Editing a minibinder against an archaeal DNA-binding protein

The target is a DNA-binding protein from Archaea, or possibly one domain of it.

Target sequence: MSLDPLDELLYRYRLATQHLSRSERLYSLGDWAGAVQFAQLAIENFAKALIALYEIPTWSHDPSSQLLRLMERFPEELRSMVSEIAEAAREVASEHGRSTYGEPSMRLTPAEIYTKQDAQRILNLARRIHRIIRMVFEQLNVHI

The starting design is a helical minibinder of 76 residues: MKLSKKGLEALAALNLHRIKRFLQYYFGIELVSEDPDEVLAAIEKYAKDNPKAYKRLMNAYRAYKKAKEEIKELDQ

Here is the predicted structure of the unmutated complex.
Amino acid sequence: MSLDPLDELLYRYRLATQHLSRSERLYSLGDWAGAVQFAQLAIENFAKALIALYEIPTWSHDPSSQLLRLMERFPEELRSMVSEIAEAAREVASEHGRSTYGEPSMRLTPAEIYTKQDAQRILNLARRIHRIIRMVFEQLNVHI
Amino acid sequence: MKLSKKGLEALAALNLHRIKRFLQYYFGIELVSEDPDEVLAAIEKYAKDNPKAYKRLMNAYRAYKKAKEEIKELDQ
Repeated sequence: MSLDPLDELLYRYRLATQHLSRSERLYSLGDWAGAVQFAQLAIENFAKALIALYEIPTWSHDPSSQLLRLMERFPEELRSMVSEIAEAAREVASEHGRSTYGEPSMRLTPAEIYTKQDAQRILNLARRIHRIIRMVFEQLNVHI
Repeated sequence: MKLSKKGLEALAALNLHRIKRFLQYYFGIELVSEDPDEVLAAIEKYAKDNPKAYKRLMNAYRAYKKAKEEIKELDQ
């Protein structure tokens, strides 16, 4: 089924920015696990917005392999930025399960695992990926 | 940022890809041409009465044509 490629991209970008905003609010409230959860979802969906330029994004919470496969289609000057987005998506993919379920094998909840420093690191990464994807879209003349 | 010839070729290819996907999605048209005049003619033929499609197609077309012109200038 063919999708309007800009509508998919815009949906993923809006979803990512809304998740990032939610992460910011949860961080300010001291909900470190919640901040990580939504920062991971932001990064995941920023990566999927880039994939949407060319194809339907994967259902996976780790879209990094799909984005890396598309690397050669991007202008070479942008590939380091695209790679950084893909690497971030891969790095934080495991946080989806951890922020939702904790460490079940050890019977630890997310609140018992995540610290302020953990949340700050992942939220800062999401903020950085947001800045990078904006530069990529500007260079590609994609209006968001 | 200033793109190399290869970067501009990738940018042109992206925007042509977007035009082809928009035409297929909105109108069921398979565009096979890379000639900017033929691309524009297809947009005007099929999208003139659909403002959403026309705006999206023309935004991609302008980026496509600009990249093609910049490549041409590098080849002189």

The site on the target combines its N-terminal stretch, S2 to D7, with A52 to Y54, R73 to L78, and the C-terminal residues Q139 to H143. The binder meets it with its opening loop and its first and third helices. All structures and binding outcomes here come from computation, not measurement. Each variant is made from, and compared with, the best design so far, called the incumbent.

Do L3→R and G7→M sacrifice predicted binding strength?

Result: Yes, a great deal of it. In the starting design, binder L3 rests against target E77, and binder G7 just grazes target P75 and E77. The variant cannot be placed reliably on the target. Methionine may crowd a spot where glycine allows a close approach, but either edit could be responsible.

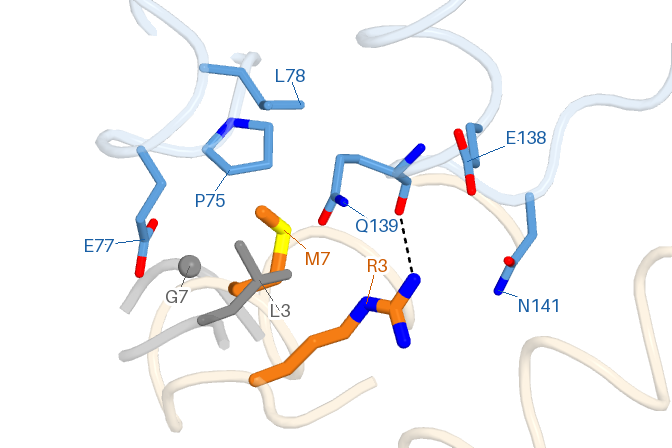
G7→M and L3→R near target P75, E77 and L78, with old side chains gray, new ones orange and target residues blue. Dashes in these pictures mark polar contacts in a single prediction; the text counts only contacts that most of the models share.

Do A10→V and R56→W make this a weaker binder in the model?

Result: Yes, weaker. Binder A10 touches target P75, while binder R56 forms salt bridges with target D4 and D7. Tryptophan cannot pair with those charges, a plausible cost, though the variant's position is too uncertain to show new contacts.

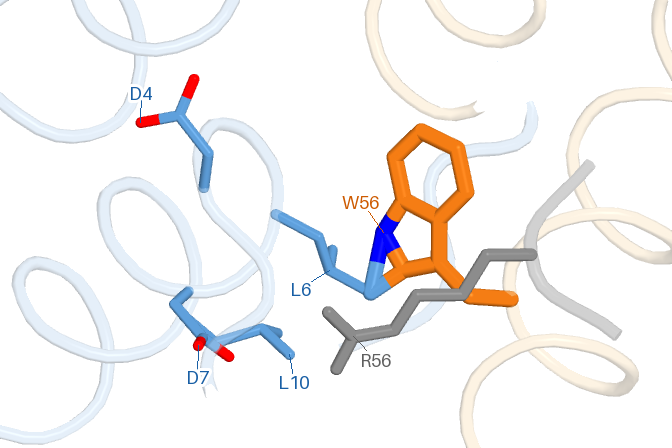
R56→W beside target D4, L6 and D7.

Is the variant with L14→I, H17→E and A63→T predicted to bind more strongly?

Result: No, it appears to bind far more weakly. Binder L14 lies against target L53, Y54 and L140, binder H17 against target Y54, and binder A63 against target N141. No dependable complex emerges. Glutamate may suit the tyrosine ring poorly, but the edits cannot be separated.

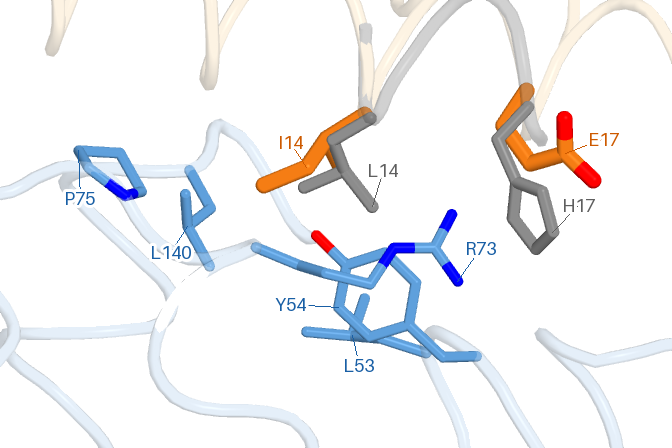
L14→I and H17→E near target L53, Y54 and L140.

Is predicted binding impaired by K6→N and H17→M?

Result: Not at all; it is enhanced, and this variant becomes the incumbent. Binder position 6 only brushes target E76, before and after. Methionine keeps histidine's contact with target Y54, and its flexible, nonpolar chain may fit the ring better. Elsewhere, binder N59 gains a backbone hydrogen bond with target N141, while binder R21 loses its bond to target A52 and binder K52 its salt bridge to target D7.

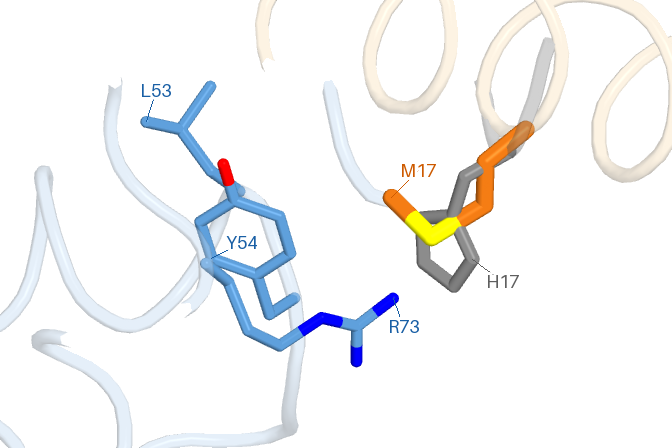
H17→M beside target L53, Y54 and R73.

Do M17→Q and Y25→V give up binding strength in the prediction?

Result: Yes, and the loss is large. Binder Q17 trades the contact with target Y54 for a hydrogen bond to target R73. Binder Y25 spans target S2, L3 and D4, whereas valine reaches only target L3. The new hydrogen bond apparently cannot make up for the lost packing.

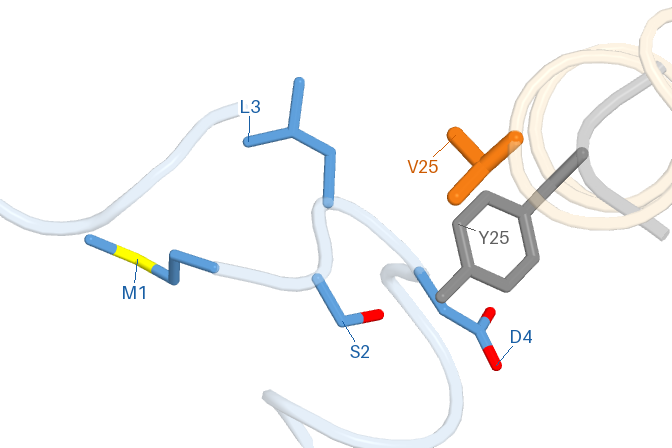
Y25→V beside target S2, L3 and D4.

Do L3→Y, L14→V and F22→Y leave the binder with a weaker predicted hold?

Result: Yes, weaker. Binder Y3 keeps target E77, adds P75 and hydrogen-bonds to the Q139 backbone. However, the shorter V14 retains only target Y54, losing L53 and L140. Binder residue 22 shifts from target D4 to L6, and binder Y25 loses target L3. These losses may outweigh any gain at position 3.

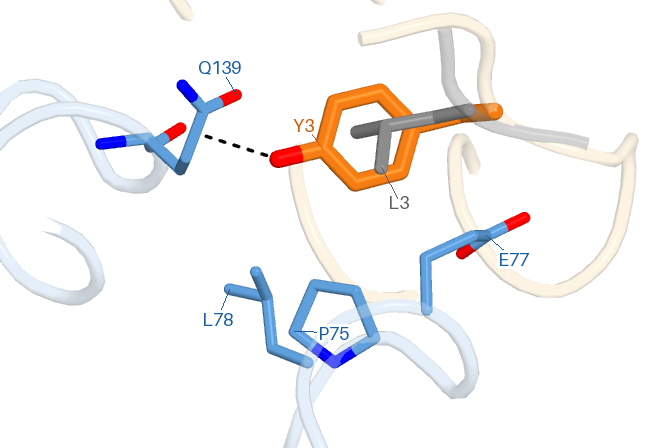
L3→Y among target P75, E77, L78 and Q139.

Is the variant with L3→F and M17→F expected to bind more strongly?

Result: Yes, it appears to bind far more strongly, and it becomes the incumbent. Where leucine met only target E77, binder F3 also covers P75 and L78. Binder F17 stays against target Y54, now pairing aromatic side chains. Broader nonpolar contact is a likely explanation, though neither edit is tested alone. Binder K52 regains its salt bridge, and binder N59 loses its backbone bond.

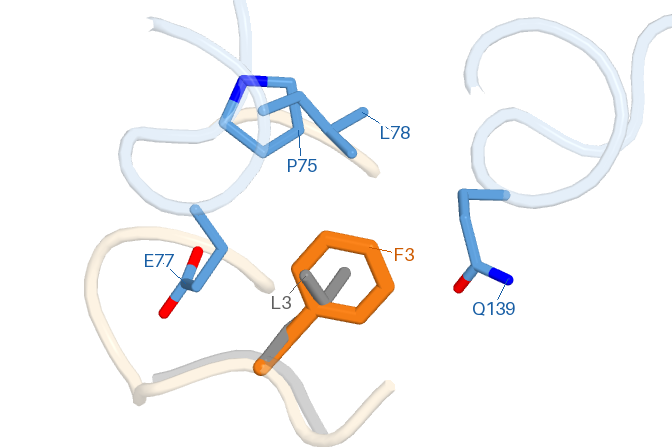
L3→F among target P75, E77, L78 and Q139.

Is modelled binding impaired by N6→K and R56→Y?

Result: Yes, impaired. Lysine loses binder position 6's faint contact with target E76. Binder Y56 still touches target L6 but cannot form arginine's salt bridges to D4 and D7, and binder K52 loses its bridge too. New contacts from binder R18 to target N141 and V142 seem insufficient to offset the lost charge pairing.

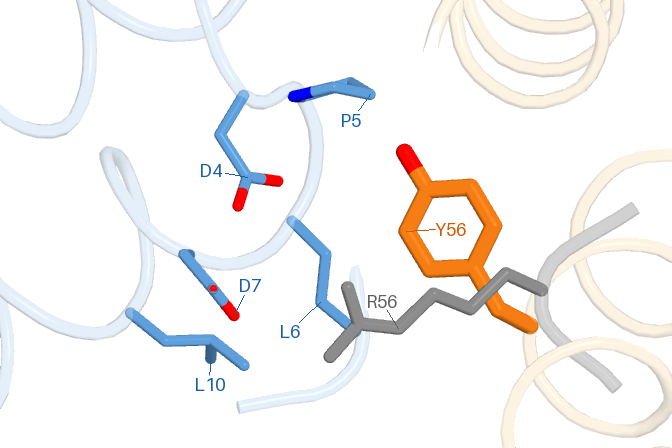
R56→Y beside target D4, L6 and D7.

Do S4→H and G7→W sacrifice computed binding strength?

Result: Yes, heavily. Binder S4 hydrogen-bonds to target E76 and E77, with binder G7 close by. The model finds no trustworthy arrangement for the variant. Histidine probably cannot copy serine's short-range bonds, and tryptophan may not fit where glycine does.

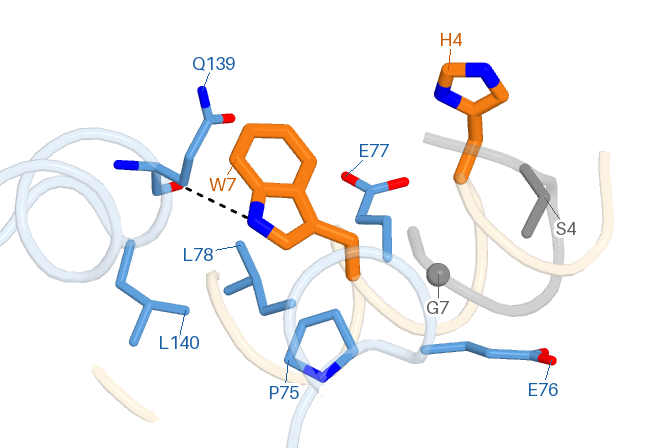
G7→W and S4→H near target P75, E76 and E77.

Do F22→M, L23→F and A60→L make the binder weaker, as predicted?

Result: No, stronger, and this variant is the new incumbent. The edited residues' contacts do not explain why. Binder F22 lay against target D4, P5 and L6, yet methionine merely skims D4, and binder positions 23 and 60 have no consistent target contact before or after. The effect may be indirect: binder R18 now meets target L53 and binder R21 regains the target's A52 backbone, although binder N59 loses target H143.

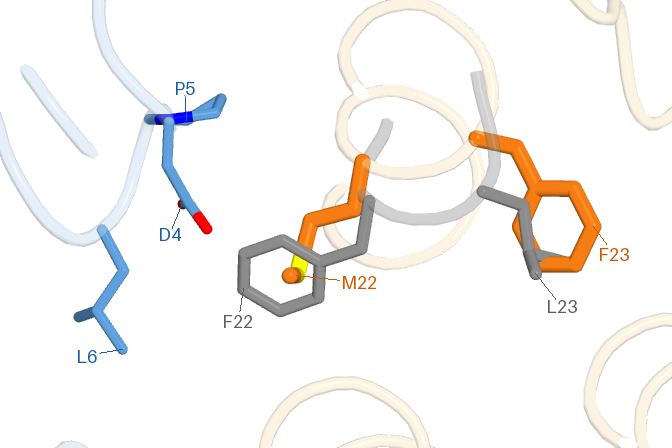
F22→M and L23→F near target D4, P5 and L6.

Is the variant with A10→L and Y25→N predicted to bind more strongly?

Result: No, it appears much weaker, with no reliable placement on the target. Leucine adds bulk where binder A10 meets target P75, and asparagine removes the ring that covers target S2, L3 and D4. The earlier decline with valine at position 25 makes the missing ring a reasonable suspect.

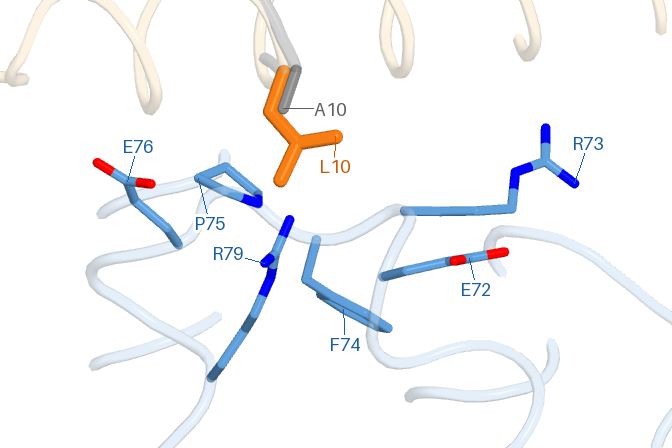
A10→L near target R73, F74 and P75, with the variant laid onto the earlier design's pose.

Is binding predicted to suffer from Y26→L and R56→Q?

Result: Yes, severely. Binder Y26 touches and hydrogen-bonds to target D4, while leucine makes no lasting target contact. Binder Q56 keeps target L6 but loses the salt bridges to D4 and D7. Both edits take partners from D4, suggesting that this acidic patch needs hydrogen-bond donors and positive charge.

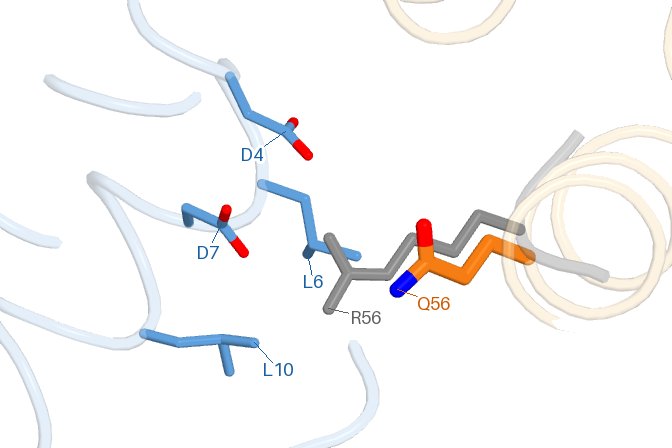
R56→Q beside target D4, L6 and D7.

Do A10→I and N15→H sacrifice predicted strength?

Result: No, strength is about preserved, and the incumbent stays. Binder I10 extends alanine's contact with target P75 to R73 and F74. Binder H15, like asparagine, only grazes target L140, and it brushes N141 as well. Position 10 can evidently hold a larger side chain, though here the extra contact brings no net gain.

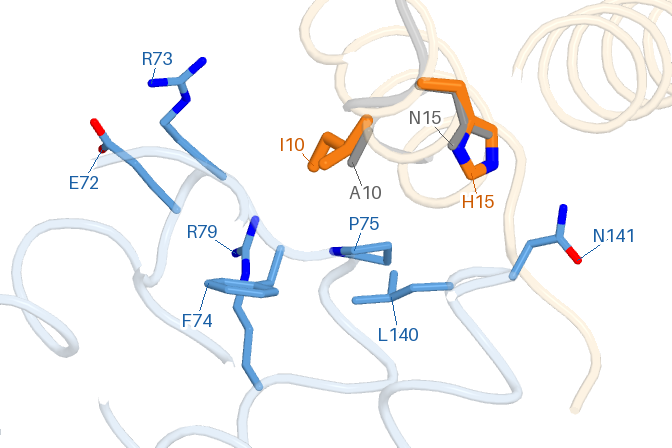
A10→I and N15→H near target R73, F74, P75, L140 and N141.

Do M1→S and A10→P make this a weaker binder in the model?

Result: Yes, far weaker. Binder M1 lies against target E77, L78 and Q139, with a backbone hydrogen bond to Q139; serine keeps none of this. Binder P10 touches target P75 and L140, but proline lacks a backbone NH and may distort the first helix. Binder S4 also loses its bond to target E76.

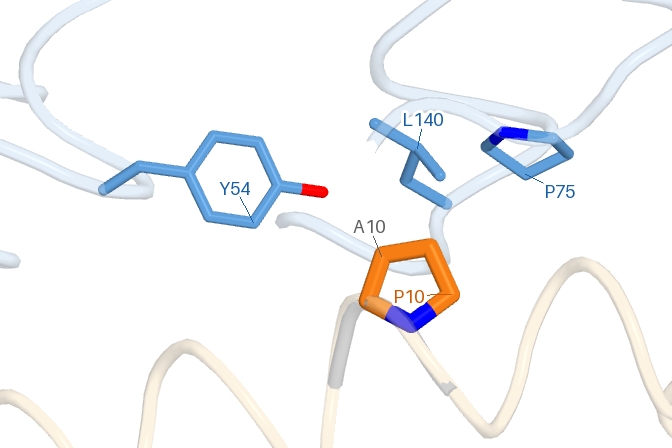
A10→P near target P75 and L140, with the old binder laid onto the new pose.

Is the variant with N6→R and R21→F expected to bind more strongly?

Result: No, it appears far weaker. Binder position 6 still only brushes target E76. Binder F21 keeps arginine's contact with target P5 but cannot hydrogen-bond to the backbone of A52 and L53, which is the likelier cost.

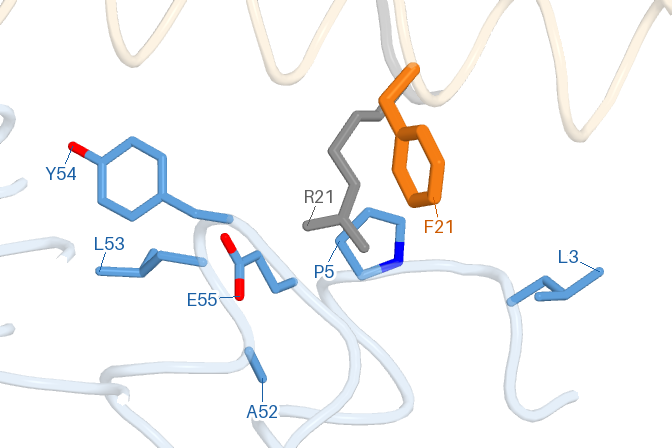
R21→F beside target P5, A52 and L53.

Is computed binding impaired by G7→K and L14→M?

Result: Yes, greatly, and the complex becomes too uncertain to read. Binder G7 sits just off target P75, E76 and E77, and binder L14 lies against target Y54 and L140. Lysine might seem a match for the glutamates, but it may lack room. Methionine's share of the loss is unknown.

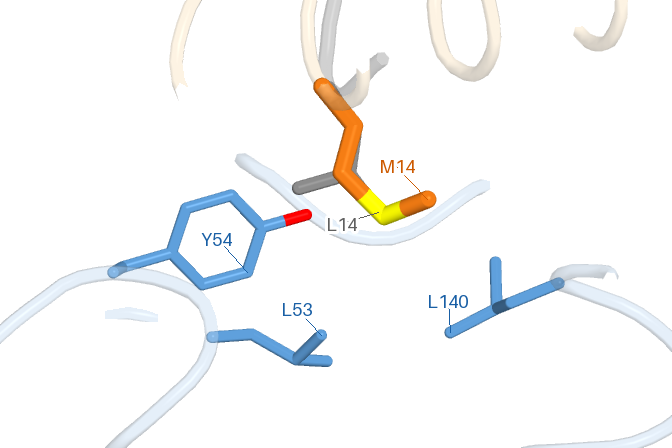
L14→M beside target L53, Y54 and L140.

Do G7→V and R21→M cost predicted binding strength?

Result: Yes, a great deal, again without a dependable complex. Valine adds a branched side chain close to target P75, E76 and E77, and methionine cannot supply binder R21's hydrogen bonds to the target backbone. Both echo earlier losses, so neither can be singled out.

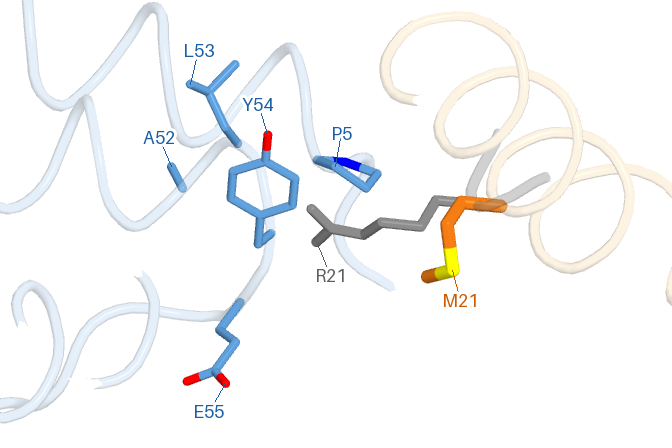
R21→M beside target P5, A52 and L53.

Do F3→K and Y25→T produce a weaker predicted binder?

Result: Yes, much weaker, and its position on the target is unresolved. Binder F3 covers target P75, E77 and L78, and binder Y25 covers target S2, L3 and D4. A flexible charged chain and a short polar one probably cannot replace these broad rings.

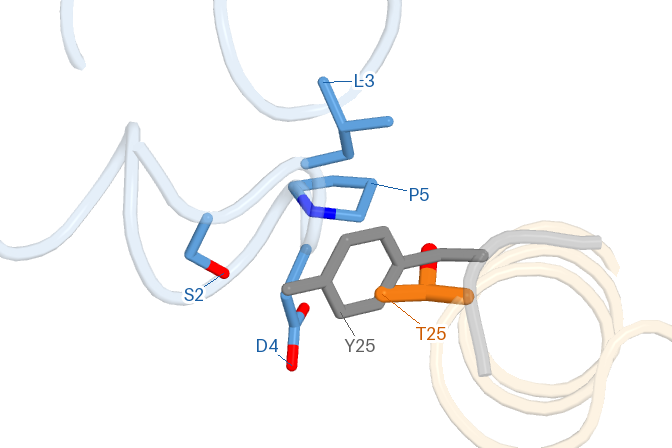
Y25→T beside target S2, L3, D4 and P5.

Is the variant with N15→Q and M22→L predicted to bind more strongly?

Result: Yes, it appears stronger and becomes the incumbent. Binder Q15, one methylene longer than asparagine, turns a glancing touch into hydrogen bonds with target N141 and the L140 backbone. Binder L22 settles against target P5, where methionine only skimmed D4. Binder R18 leaves target L53 and bonds to the backbone of L140 and N141, while binder M1 and R21 lose their bonds to target Q139 and A52. Better anchoring of the target's C-terminal stretch may explain the gain.

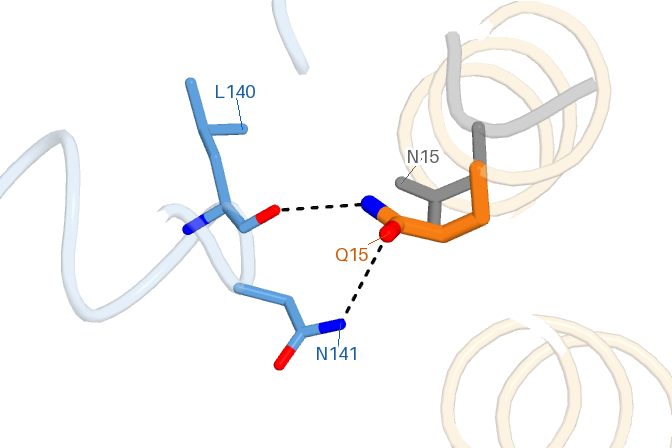
N15→Q beside target L140 and N141.

That variant is the best overall, with a confidently modelled interface and far stronger predicted binding than the start. It differs from the start by L3→F, K6→N, N15→Q, H17→F, F22→L, L23→F and A60→L.

Final sequence: MKFSKNGLEALAALQLFRIKRLFQYYFGIELVSEDPDEVLAAIEKYAKDNPKAYKRLMNLYRAYKKAKEEIKELDQ

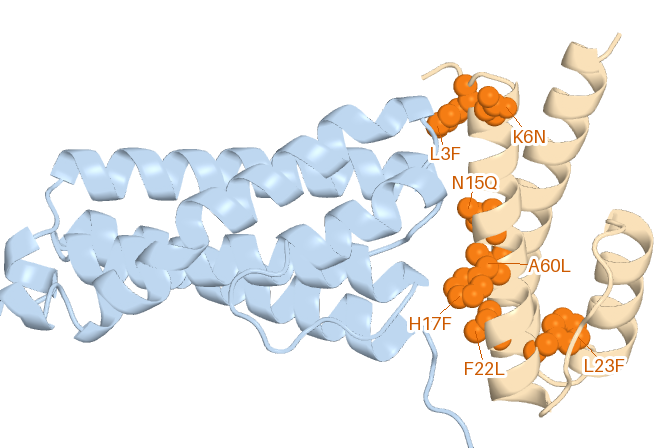
The final complex, with the target pale blue, the binder pale orange and side chains that differ from the start as orange spheres.

What does this target want from a binder? Since every variant combines edits, each preference is an inference. The predictions favor nonpolar cover from binder M1 and F3 around target E77 and L78, L11 and L14 on target L140, F17 on target Y54, L22 on target P5, and Y25 across the target's N-terminal stretch. Around these they favor well-placed polar groups: binder S4 for target E76 and E77, Q15, R18 and N59 for the target's C-terminal loop, and a positive R56 for target D4. They also favor keeping binder R21 and Y26, although the final model shows R21 only against target P5 and no clear contact for Y26.

The predictions disfavor replacing binder G7 with anything bulky, shrinking residues 1, 14 or 25, putting glutamate or glutamine at 17, and removing the arginines at 21 or 56. Binder position 10 accommodates alanine or isoleucine, while proline there is best avoided.